The surface this antibody Fv covers is largely helical: a hydrophobic patch of leucine, alanine and tyrosine side chains, bordered by polar and charged residues. It belongs to an NmrA-like domain-containing protein from Rhizopus, and the sequence here may be just one domain of it.

Target: MHTTIITNGDSLLGYAVAFKFLTTSKSESRKYRIFCREKQTLKELELLGAEVIETDYKDEALMCRMLRGVSYIMLVPEYSSNRIKEAQLIMECAKKEKVDYMTLFS

Starting design: VH: QVQLVQSGAEVKKPGASVKVSCKASGYTLTDNALTWVRQAPGQGLEWMGWILLGSGIANYAQRLQGRVTMTTDTSTSTAYMELRSLRSDDTAVYYCARLVQVGDYPRDVVFDPWGQGTLVTVSS VL: DIQMTQSPSSLSASVGDRVTITCRASQSIRSNLNWYQQKPGKAPKLLISAASTLQSGVPSRFSGSGSGTDFTLTISSLQPDDFATYYCQQSFTFRYTFGQGTKLEIK

Predicted starting complex, target first:
């Protein structure tokens, strides 16, 4: 079982990436965990089988817990003033939890 | 300033396909999204779908799923909308528009600017 | 999909009138609502984003208000250039929907 994180799933790019993987993936060995600020806007992704996690990207304890055992992170930046801080926390937790792979969309 | 310039008007028969282009001019838009909206004569606006210019990932309105394909050519900053199996009720002006986030909140997305529109007439 | 219902469908008014157009969503869309103006033969033009944020270059006689399910576009003193069709559009989901439009005509 391989868990992939997709960040900013309530952004246009994050949603598009998540939707594409969820609708084209046929592997039962892959699970998708989608980070967002407001999960009510992502009910379609939940119906497609994603685990949607609401976070403001500031809670280190939650972030590290959600990255524990994760195989892959798709770090999707947002066009916002907070994108650098969000990426920094995720990268710090990924190092601590020894995540195998991370792709930065930039 | 970004401008969106669309291909010219088309006349098609039922059963044919149409492919409308939308080119961004001014600056290259590698991480932007475009949306397509159509308007039948005397009718309102109908959202058709959107596409990310960089990745080519698209999402379509459910009513059009299976008949519409949106693609991009990132080297020319051009998006394409293809509608297949045309019917007379597909007669409309087809607009492209840029999807842009206008603040720090992901759902503060607007359609701005719009292309000039492309009339597609489907008649036998 | 989220249904957007505008009222009225058409409206006749005189220059100088205060005009109010409403838009109702079938579920809460918070403040994720945009207003567009469209003149005959032209592409729509963005007027207001996020329910109430007036876009650059749009006259201050235009204003927007509301949140949740009920939204209002107001023109405080109608000018000849304001005769057009107005559309609301929700951005709460990535499956965007428009209201059916409100045609504003000269009386």
């Amino acid at each position: 079982m391989h868990t992939t994180i997709i960040t900013n799933g309530d952004s246009l790019l994050g949603y598009a990436v998540a939707f594409k993987f969820l609708t084209t993936s046929k592997s039962e060995s892959r699970k998708y965990r989608i980070f967002c600020r407001e999960k009510q806007t992502l009910k379609e992704l939940e119906l497609l089988g994603a685990e949607v996690i609401e976070t403001d990207y500031k809670d280190e304890a939650l972030m590290c817990r959600m990255l524990r055992g994760v195989s892959y992170i798709m770090l999707v930046p947002e066009y916002s003033s907070n994108r650098i801080k969000e990426a920094q926390l995720i990268m710090e937790c990924a190092k601590k939890e020894k995540v195998d792979y991370m792709t930065l969309f930039s | 300033q970004v401008q969106l310039v669309q291909s010219g008007a088309e006349v098609k028969k039922p059963g044919a396909s149409v492919k409308v282009s939308c080119k961004a001019s001014g600056y290259t838009l590698t991480d932007n999204a475009l949306t397509w909206v159509r308007q039948a004569p005397g009718q309102g606006l109908e959202w058709m779908g959107w596409i990310l210019l960089g990745s080519g990932i698209a999402n379509y309105a459910q009513r059009l799923q299976g008949r519409v394909t949106m693609t991009t050519d990132t080297s020319t900053s051009t998006a394409y909308m293809e509608l297949r199996s045309l019917r007379s009720d597909d007669t409309a002006v087809y607009y492209c528009a840029r999807l842009v986030q206008v603040g720090d909140y992901p759902r503060d997305v607007v359609f701005d600017p719009w292309g000039q529109g492309t009339l597609v007439t489907v008649s036998s | 999909d989220i249904q957007m219902t505008q009222s009225p469908s058409s409206l006749s008014a005189s220059v100088g009138d205060r005009v109010t157009i409403t838009c109702r969503a079938s579920q809460s869309i918070r403040s994720n609502l945009n207003w567009y103006q469209q003149k005959p033969g032209k592409a729509p033009k963005l007027l207001i984003s996020a329910a109430s944020t007036l876009q650059s270059g749009v006259p201050s006689r235009f204003s927007g208000s509301g949140s949740g399910t009920d939204f209002t576009l107001t023109i405080s003193s109608l000018q000849p250039d304001d005769f057009a069709t107005y559309y609301c559009q929700q951005s709460f989901t990535f499956r965007y929907t428009f209201g059916q439009g409100t045609k504003l005509e000269i009386k």

Every structure here is a prediction, and every outcome is inferred from those structures, with nothing measured. Numbering is sequential along each chain, with no antibody scheme, and binder residues carry VH or VL.

At the start, VH Trp50, Leu52 and Ile57 lie along the target helix bearing Leu12, Tyr15 and Ala16. VL Phe94 covers the beginning of that helix, while VL Arg30 and Arg95 form salt bridges with target Glu38 and Glu44, respectively. Each trial modifies the best design so far, called the parent.

What does VL Phe94Tyr, which adds a hydroxyl in CDR-L3, do? It ranks about level with the parent, which stays. The ring still rests against target Asp10, Ser11, Leu12 and Tyr15, and the tyrosine adds hydrogen bonds to the backbone of Asp10 and Leu12. Perhaps these only repay the cost of taking a hydroxyl out of water.

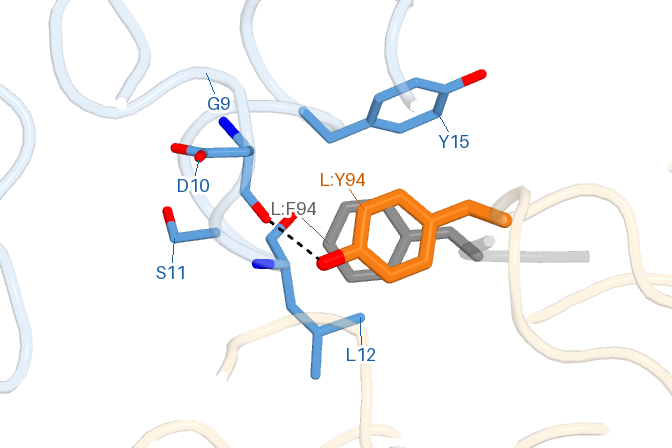
VL Phe94Tyr, with the old side chain in gray, the new one in orange, and target Gly9, Asp10, Ser11, Leu12 and Tyr15 in blue. Dashes in these pictures mark polar contacts in a single prediction; the discussion ignores those that don't recur across predictions.

How does VH Val109Phe in CDR-H3 fare? The predicted effect is positive, and this becomes the parent. Valine has no lasting contact with the target, whereas phenylalanine reaches target Leu12, plausibly burying more of the hydrophobic patch. The pose also shifts and VL Arg95 settles against target Glu44, so the gain may extend beyond the ring.

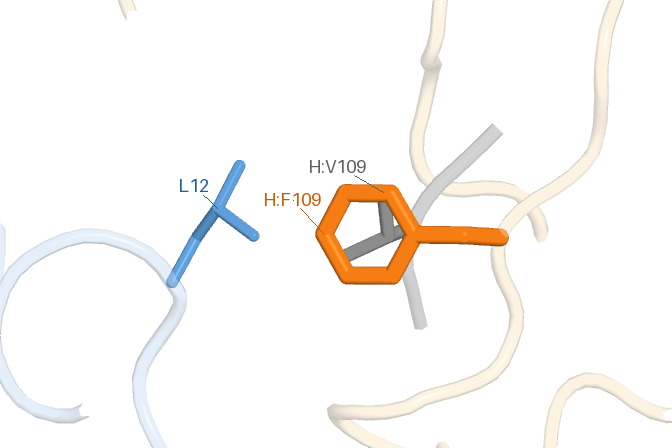
VH Val109Phe beside target Leu12.

What happens when VH Asp104Gln in CDR-H3 is paired with VL Phe94Tyr? The pair ranks better, and both substitutions are carried forward. The aspartate has no stable partner, and the neutral glutamine only grazes target Glu78. The tyrosine keeps the ring contacts and hydrogen-bonds to the backbone of target Asp10, while VH Tyr105 gains contact with target Arg37. Removing a negative charge near a glutamate may help, but neither substitution is tested alone on this parent.

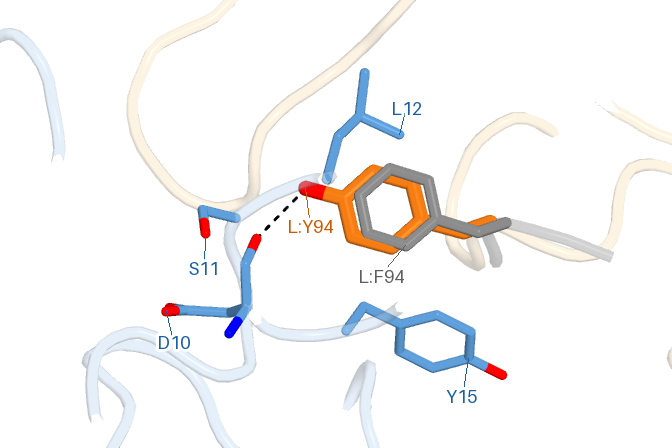
VL Phe94Tyr with target Asp10, Ser11, Leu12 and Tyr15.

What follows from VH Leu52Gly in CDR-H2? The design ranks worse. Leucine nestles against target Leu12 and Leu13, and glycine has no side chain to do so. Lost hydrophobic packing is the likely cost, possibly along with a looser loop.

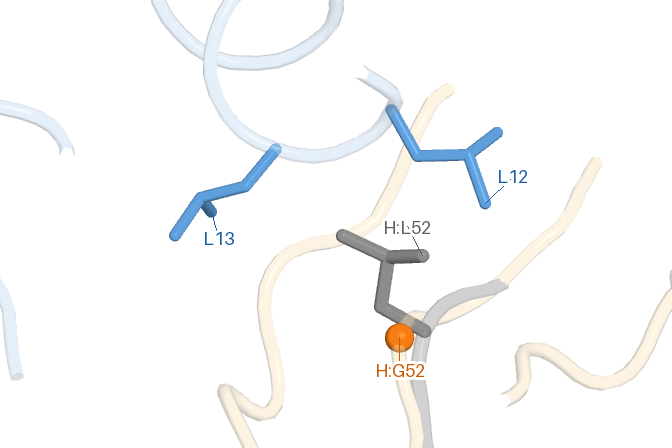
VH Leu52Gly with target Leu12 and Leu13.

And what of glycine in CDR-L3, with VL Tyr94Gly? The predicted effect is strongly negative. In the parent, tyrosine spans target Asp10, Ser11, Leu12 and Tyr15. With glycine, the antibody cannot be placed reliably on the target, so there are no new contacts to read, though the result suggests that the ring anchors the complex.

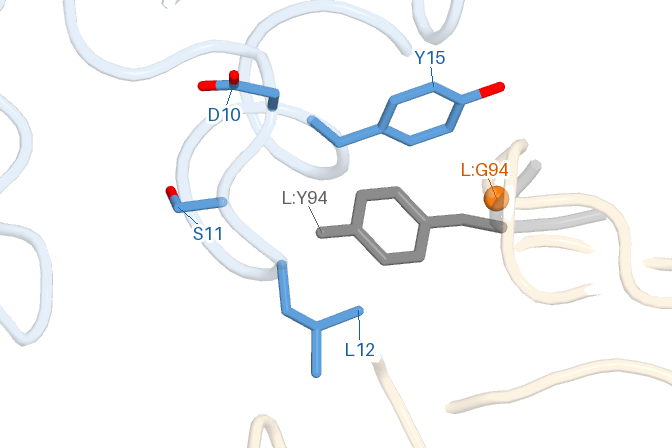
VL Tyr94Gly with target Asp10, Ser11, Leu12 and Tyr15.

Where does an aliphatic side chain, VL Tyr94Leu, place the design? It ranks worse than the parent. Leucine still meets target Leu12 and Tyr15, but gives up the packing against Asp10 and Ser11 and the backbone hydrogen bond. It seems to serve the helix while falling short of the adjoining loop.

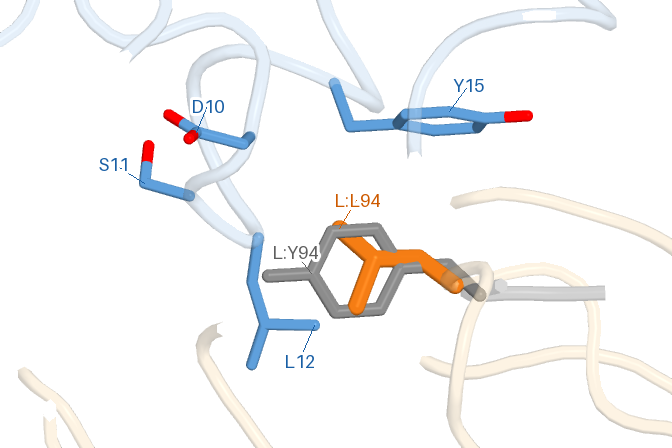
VL Tyr94Leu with target Asp10, Ser11, Leu12 and Tyr15.

What comes of VH Thr30Ala in CDR-H1 together with VL Arg95Lys in CDR-L3? The ranking is essentially unchanged, and neither is kept. VH position 30 has no lasting target contact in either form. Lysine preserves the salt bridge to target Glu44 and the contact with Phe19, but loses Tyr15, which VH Trp50 picks up. Either positive side chain appears acceptable here.

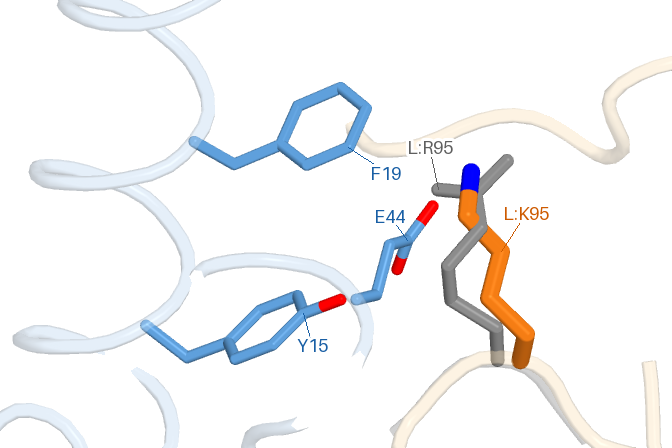
VL Arg95Lys with target Tyr15, Phe19 and Glu44.

How does the design respond to VH Trp50Thr in CDR-H2? The predicted effect is negative. The broad indole covers target Leu12 and Ala16, and the much smaller threonine holds neither, which probably explains the drop. Other contacts rearrange too: VH Asn59 meets target Phe19, VH Tyr105 leaves target Arg37, and VH Arg107 trades its salt bridge with target Glu78 for contact with Thr41.

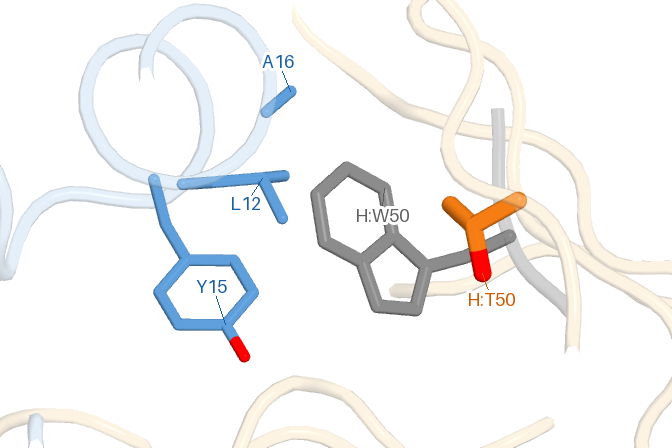
VH Trp50Thr with target Leu12, Tyr15 and Ala16.

What is the effect of removing a CDR-H3 charge with VH Arg107Asn? It is roughly neutral, so the parent stands. Arginine makes salt bridges with target Asp10 and Glu78 and a hydrogen bond to the Asp10 backbone, while asparagine merely brushes target Thr41. However, arginine also sits near the like charge of target Arg37. Relief of that repulsion, plus new contacts from VH Trp50, Leu52 and Ile57 along the target helix, may offset the losses.

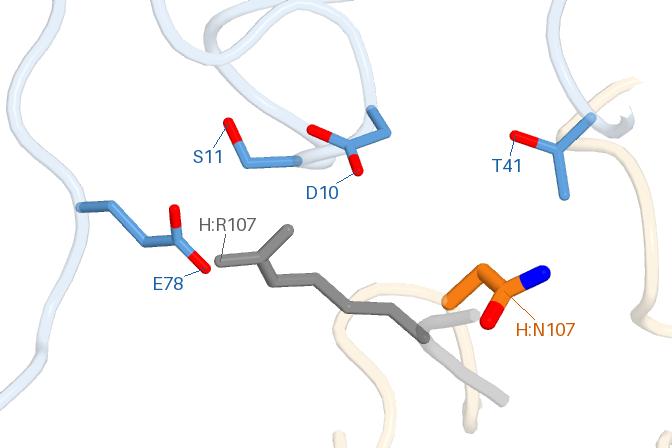
VH Arg107Asn with target Asp10, Ser11, Thr41 and Glu78.

What about VH Leu99Val, also in CDR-H3? This trial ranks worse. Leucine reaches target Leu12, and valine, one carbon smaller, no longer holds that contact. VH Arg107 also loses its salt bridge with target Glu78, and VL Arg95 leaves target Phe19. Since both side chains are hydrophobic, reach is the likely difference.

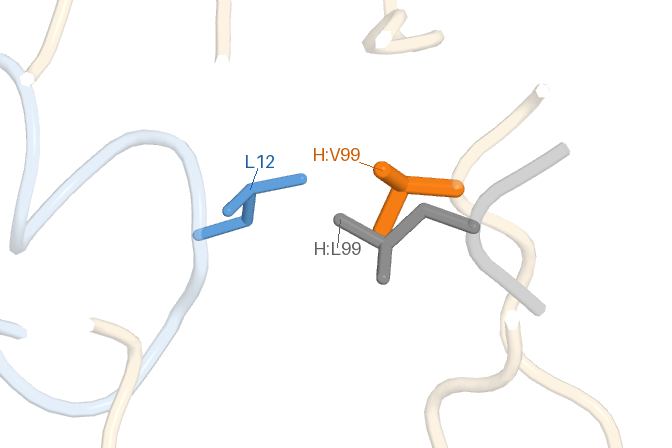
VH Leu99Val beside target Leu12.

How does VL Tyr94Ser, a hydroxyl without a ring, compare? It ranks far worse. Serine only skims target Leu12 and Tyr15, and the hydrogen bond to the Asp10 backbone is gone, although VL Thr93 newly touches target Thr41. Taken together, the variants suggest that aromatic bulk matters most: phenylalanine and tyrosine are comparable, leucine falls behind, and serine and glycine fall far behind.

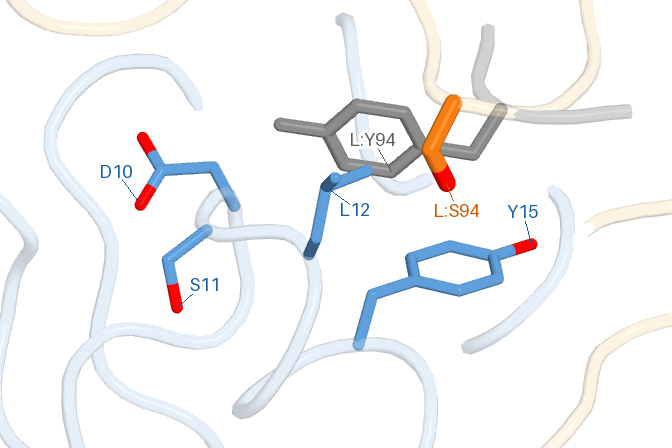
VL Tyr94Ser with target Asp10, Ser11, Leu12 and Tyr15.

What does VH Arg107His bring? There is little predicted change, and arginine stays. Histidine gives up the salt bridges to target Asp10 and Glu78 and instead lies against target Thr41, hydrogen-bonding to it. VH Pro106 moves into contact with target Asp10. As with asparagine, the result implies that this arginine's salt bridges add little on balance.

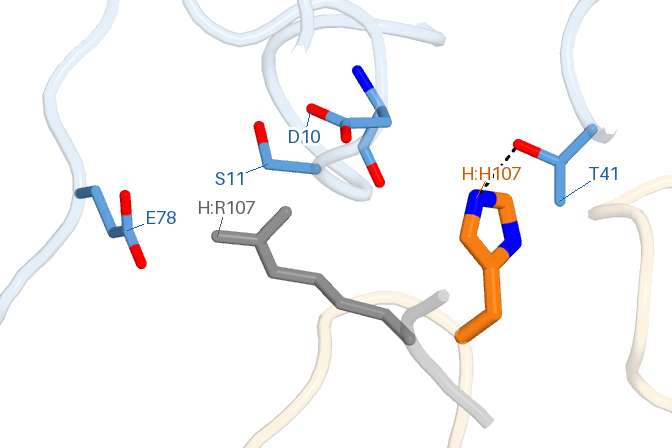
VH Arg107His with target Asp10, Ser11, Thr41 and Glu78.

Over in CDR-L1, what does VL Arg30Ser do? Its predicted effect is negative. Arginine forms a salt bridge with target Glu38 and a hydrogen bond with Gln40, and the short, neutral serine sustains neither. VH Tyr105 also leaves target Arg37, but that happens in level trials too, so the lost polar contacts are the likelier cause.

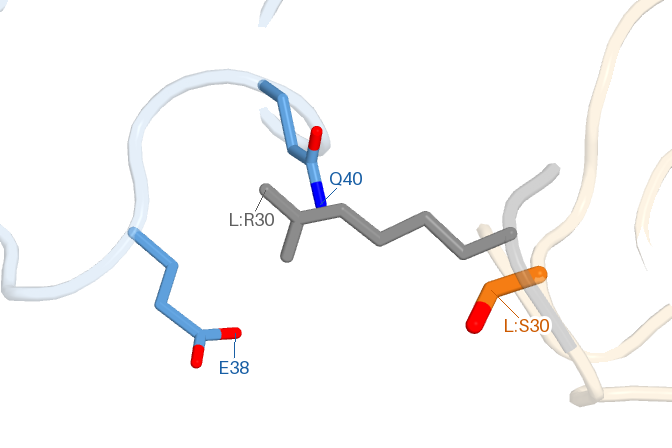
VL Arg30Ser with target Glu38 and Gln40.

How about a larger, nonpolar residue there, VL Arg30Leu? It too ranks worse than the parent. Leucine makes only glancing contact with target Gln40 and cannot pair with the charge of Glu38. Both replacements point to a preference for a long, positively charged hydrogen-bond donor.

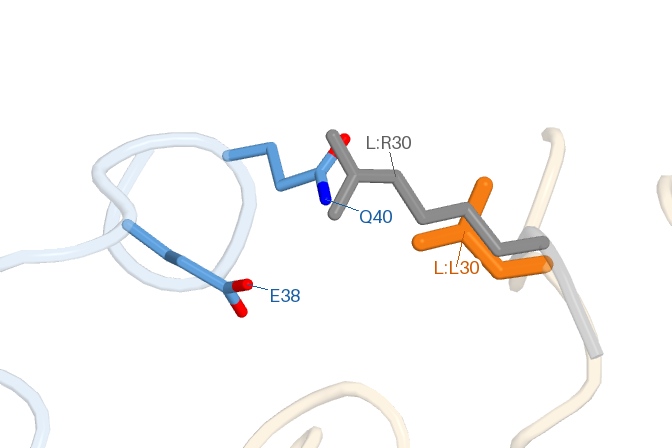
VL Arg30Leu with target Glu38 and Gln40.

What results from combining VH Ala33Gln in CDR-H1 with VH Trp50Asn? The predicted effect is large and negative. Glutamine presses against target Leu12, which alanine hardly reaches, but asparagine keeps only a trace of tryptophan's contact with Leu12 and none with Ala16. VH Leu52 and Asn59 take up contact with target Ala16 instead. A cost for losing the indole would agree with the threonine trial, though the drop cannot be divided between the two substitutions.

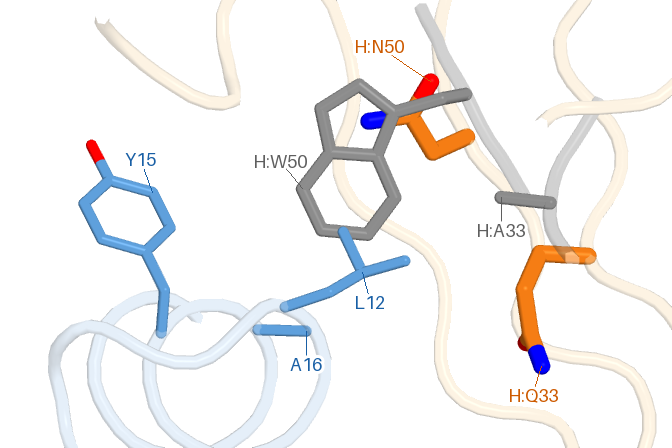
VH Trp50Asn and VH Ala33Gln with target Leu12, Tyr15 and Ala16.

What happens with a proline in CDR-H2, VH Ala58Pro? The design ranks better and becomes the parent. Neither residue holds a target contact, so direct packing does not explain it. Nearby, VH Trp50 gains target Tyr15 and VH Leu52 gains target Ala16, while VH Arg107 exchanges its salt bridge with target Glu78 for a hydrogen bond to Thr41. Proline may steady the loop, but that is conjecture, and similar contacts appear in trials that bring no gain.

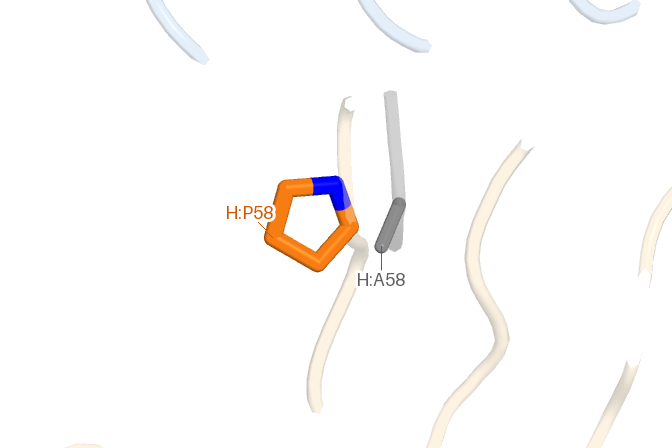
VH Ala58Pro, with no target residue near enough to draw.

Where does VH Leu34Ile in CDR-H1 land? It ranks about the same and is not adopted. Neither isomer engages the target, and a new contact between VH Tyr105 and target Glu38 brings no evident benefit.

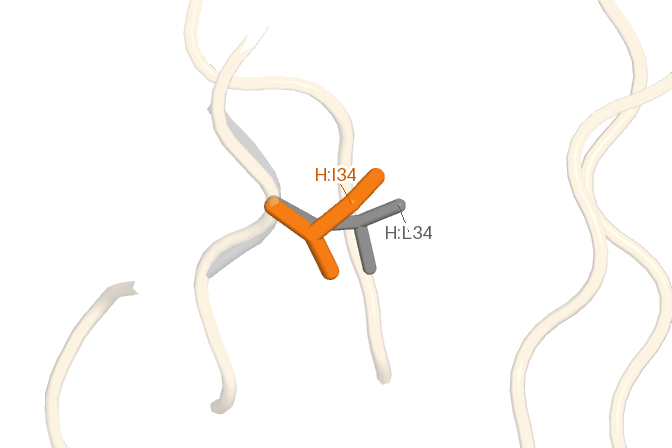
VH Leu34Ile, with no target residue near enough to draw.

The best design therefore carries VH Ala58Pro, VH Asp104Gln, VH Val109Phe and VL Phe94Tyr. It ranks far better than the start, and its interface is predicted with moderate confidence.

Final design: VH: QVQLVQSGAEVKKPGASVKVSCKASGYTLTDNALTWVRQAPGQGLEWMGWILLGSGIPNYAQRLQGRVTMTTDTSTSTAYMELRSLRSDDTAVYYCARLVQVGQYPRDFVFDPWGQGTLVTVSS VL: DIQMTQSPSSLSASVGDRVTITCRASQSIRSNLNWYQQKPGKAPKLLISAASTLQSGVPSRFSGSGSGTDFTLTISSLQPDDFATYYCQQSFTYRYTFGQGTKLEIK

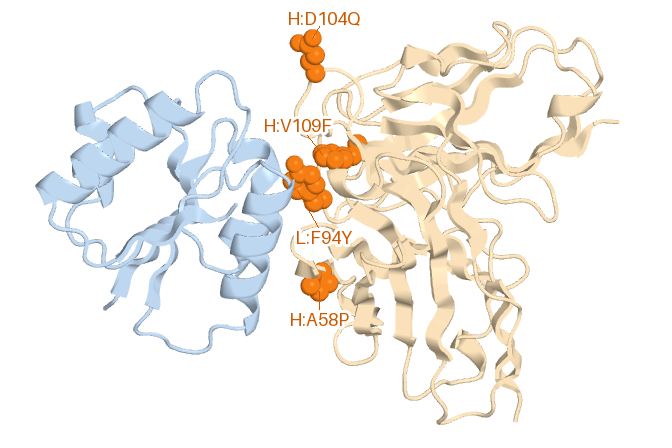
The whole final complex, with the target in pale blue, the binder in pale orange and the side chains that differ from the start as orange spheres.

So what does this target want from a binder? The predictions favor enclosing target Leu12 and its helical neighbors with large hydrophobic side chains: VH Trp50, Leu52, Leu99 and Phe109, and an aromatic ring at VL position 94 that also covers target Asp10 and Ser11. At the polar border they favor VL Arg30 opposite target Glu38, and appear to accept arginine or lysine at VL position 95 near target Glu44. They also favor proline at VH position 58, while VH position 107 tolerates arginine, asparagine or histidine. The changes they disfavor are shrinking the side chains around target Leu12, removing the charge at VL position 30 and, especially, replacing the ring at VL position 94 with a small residue.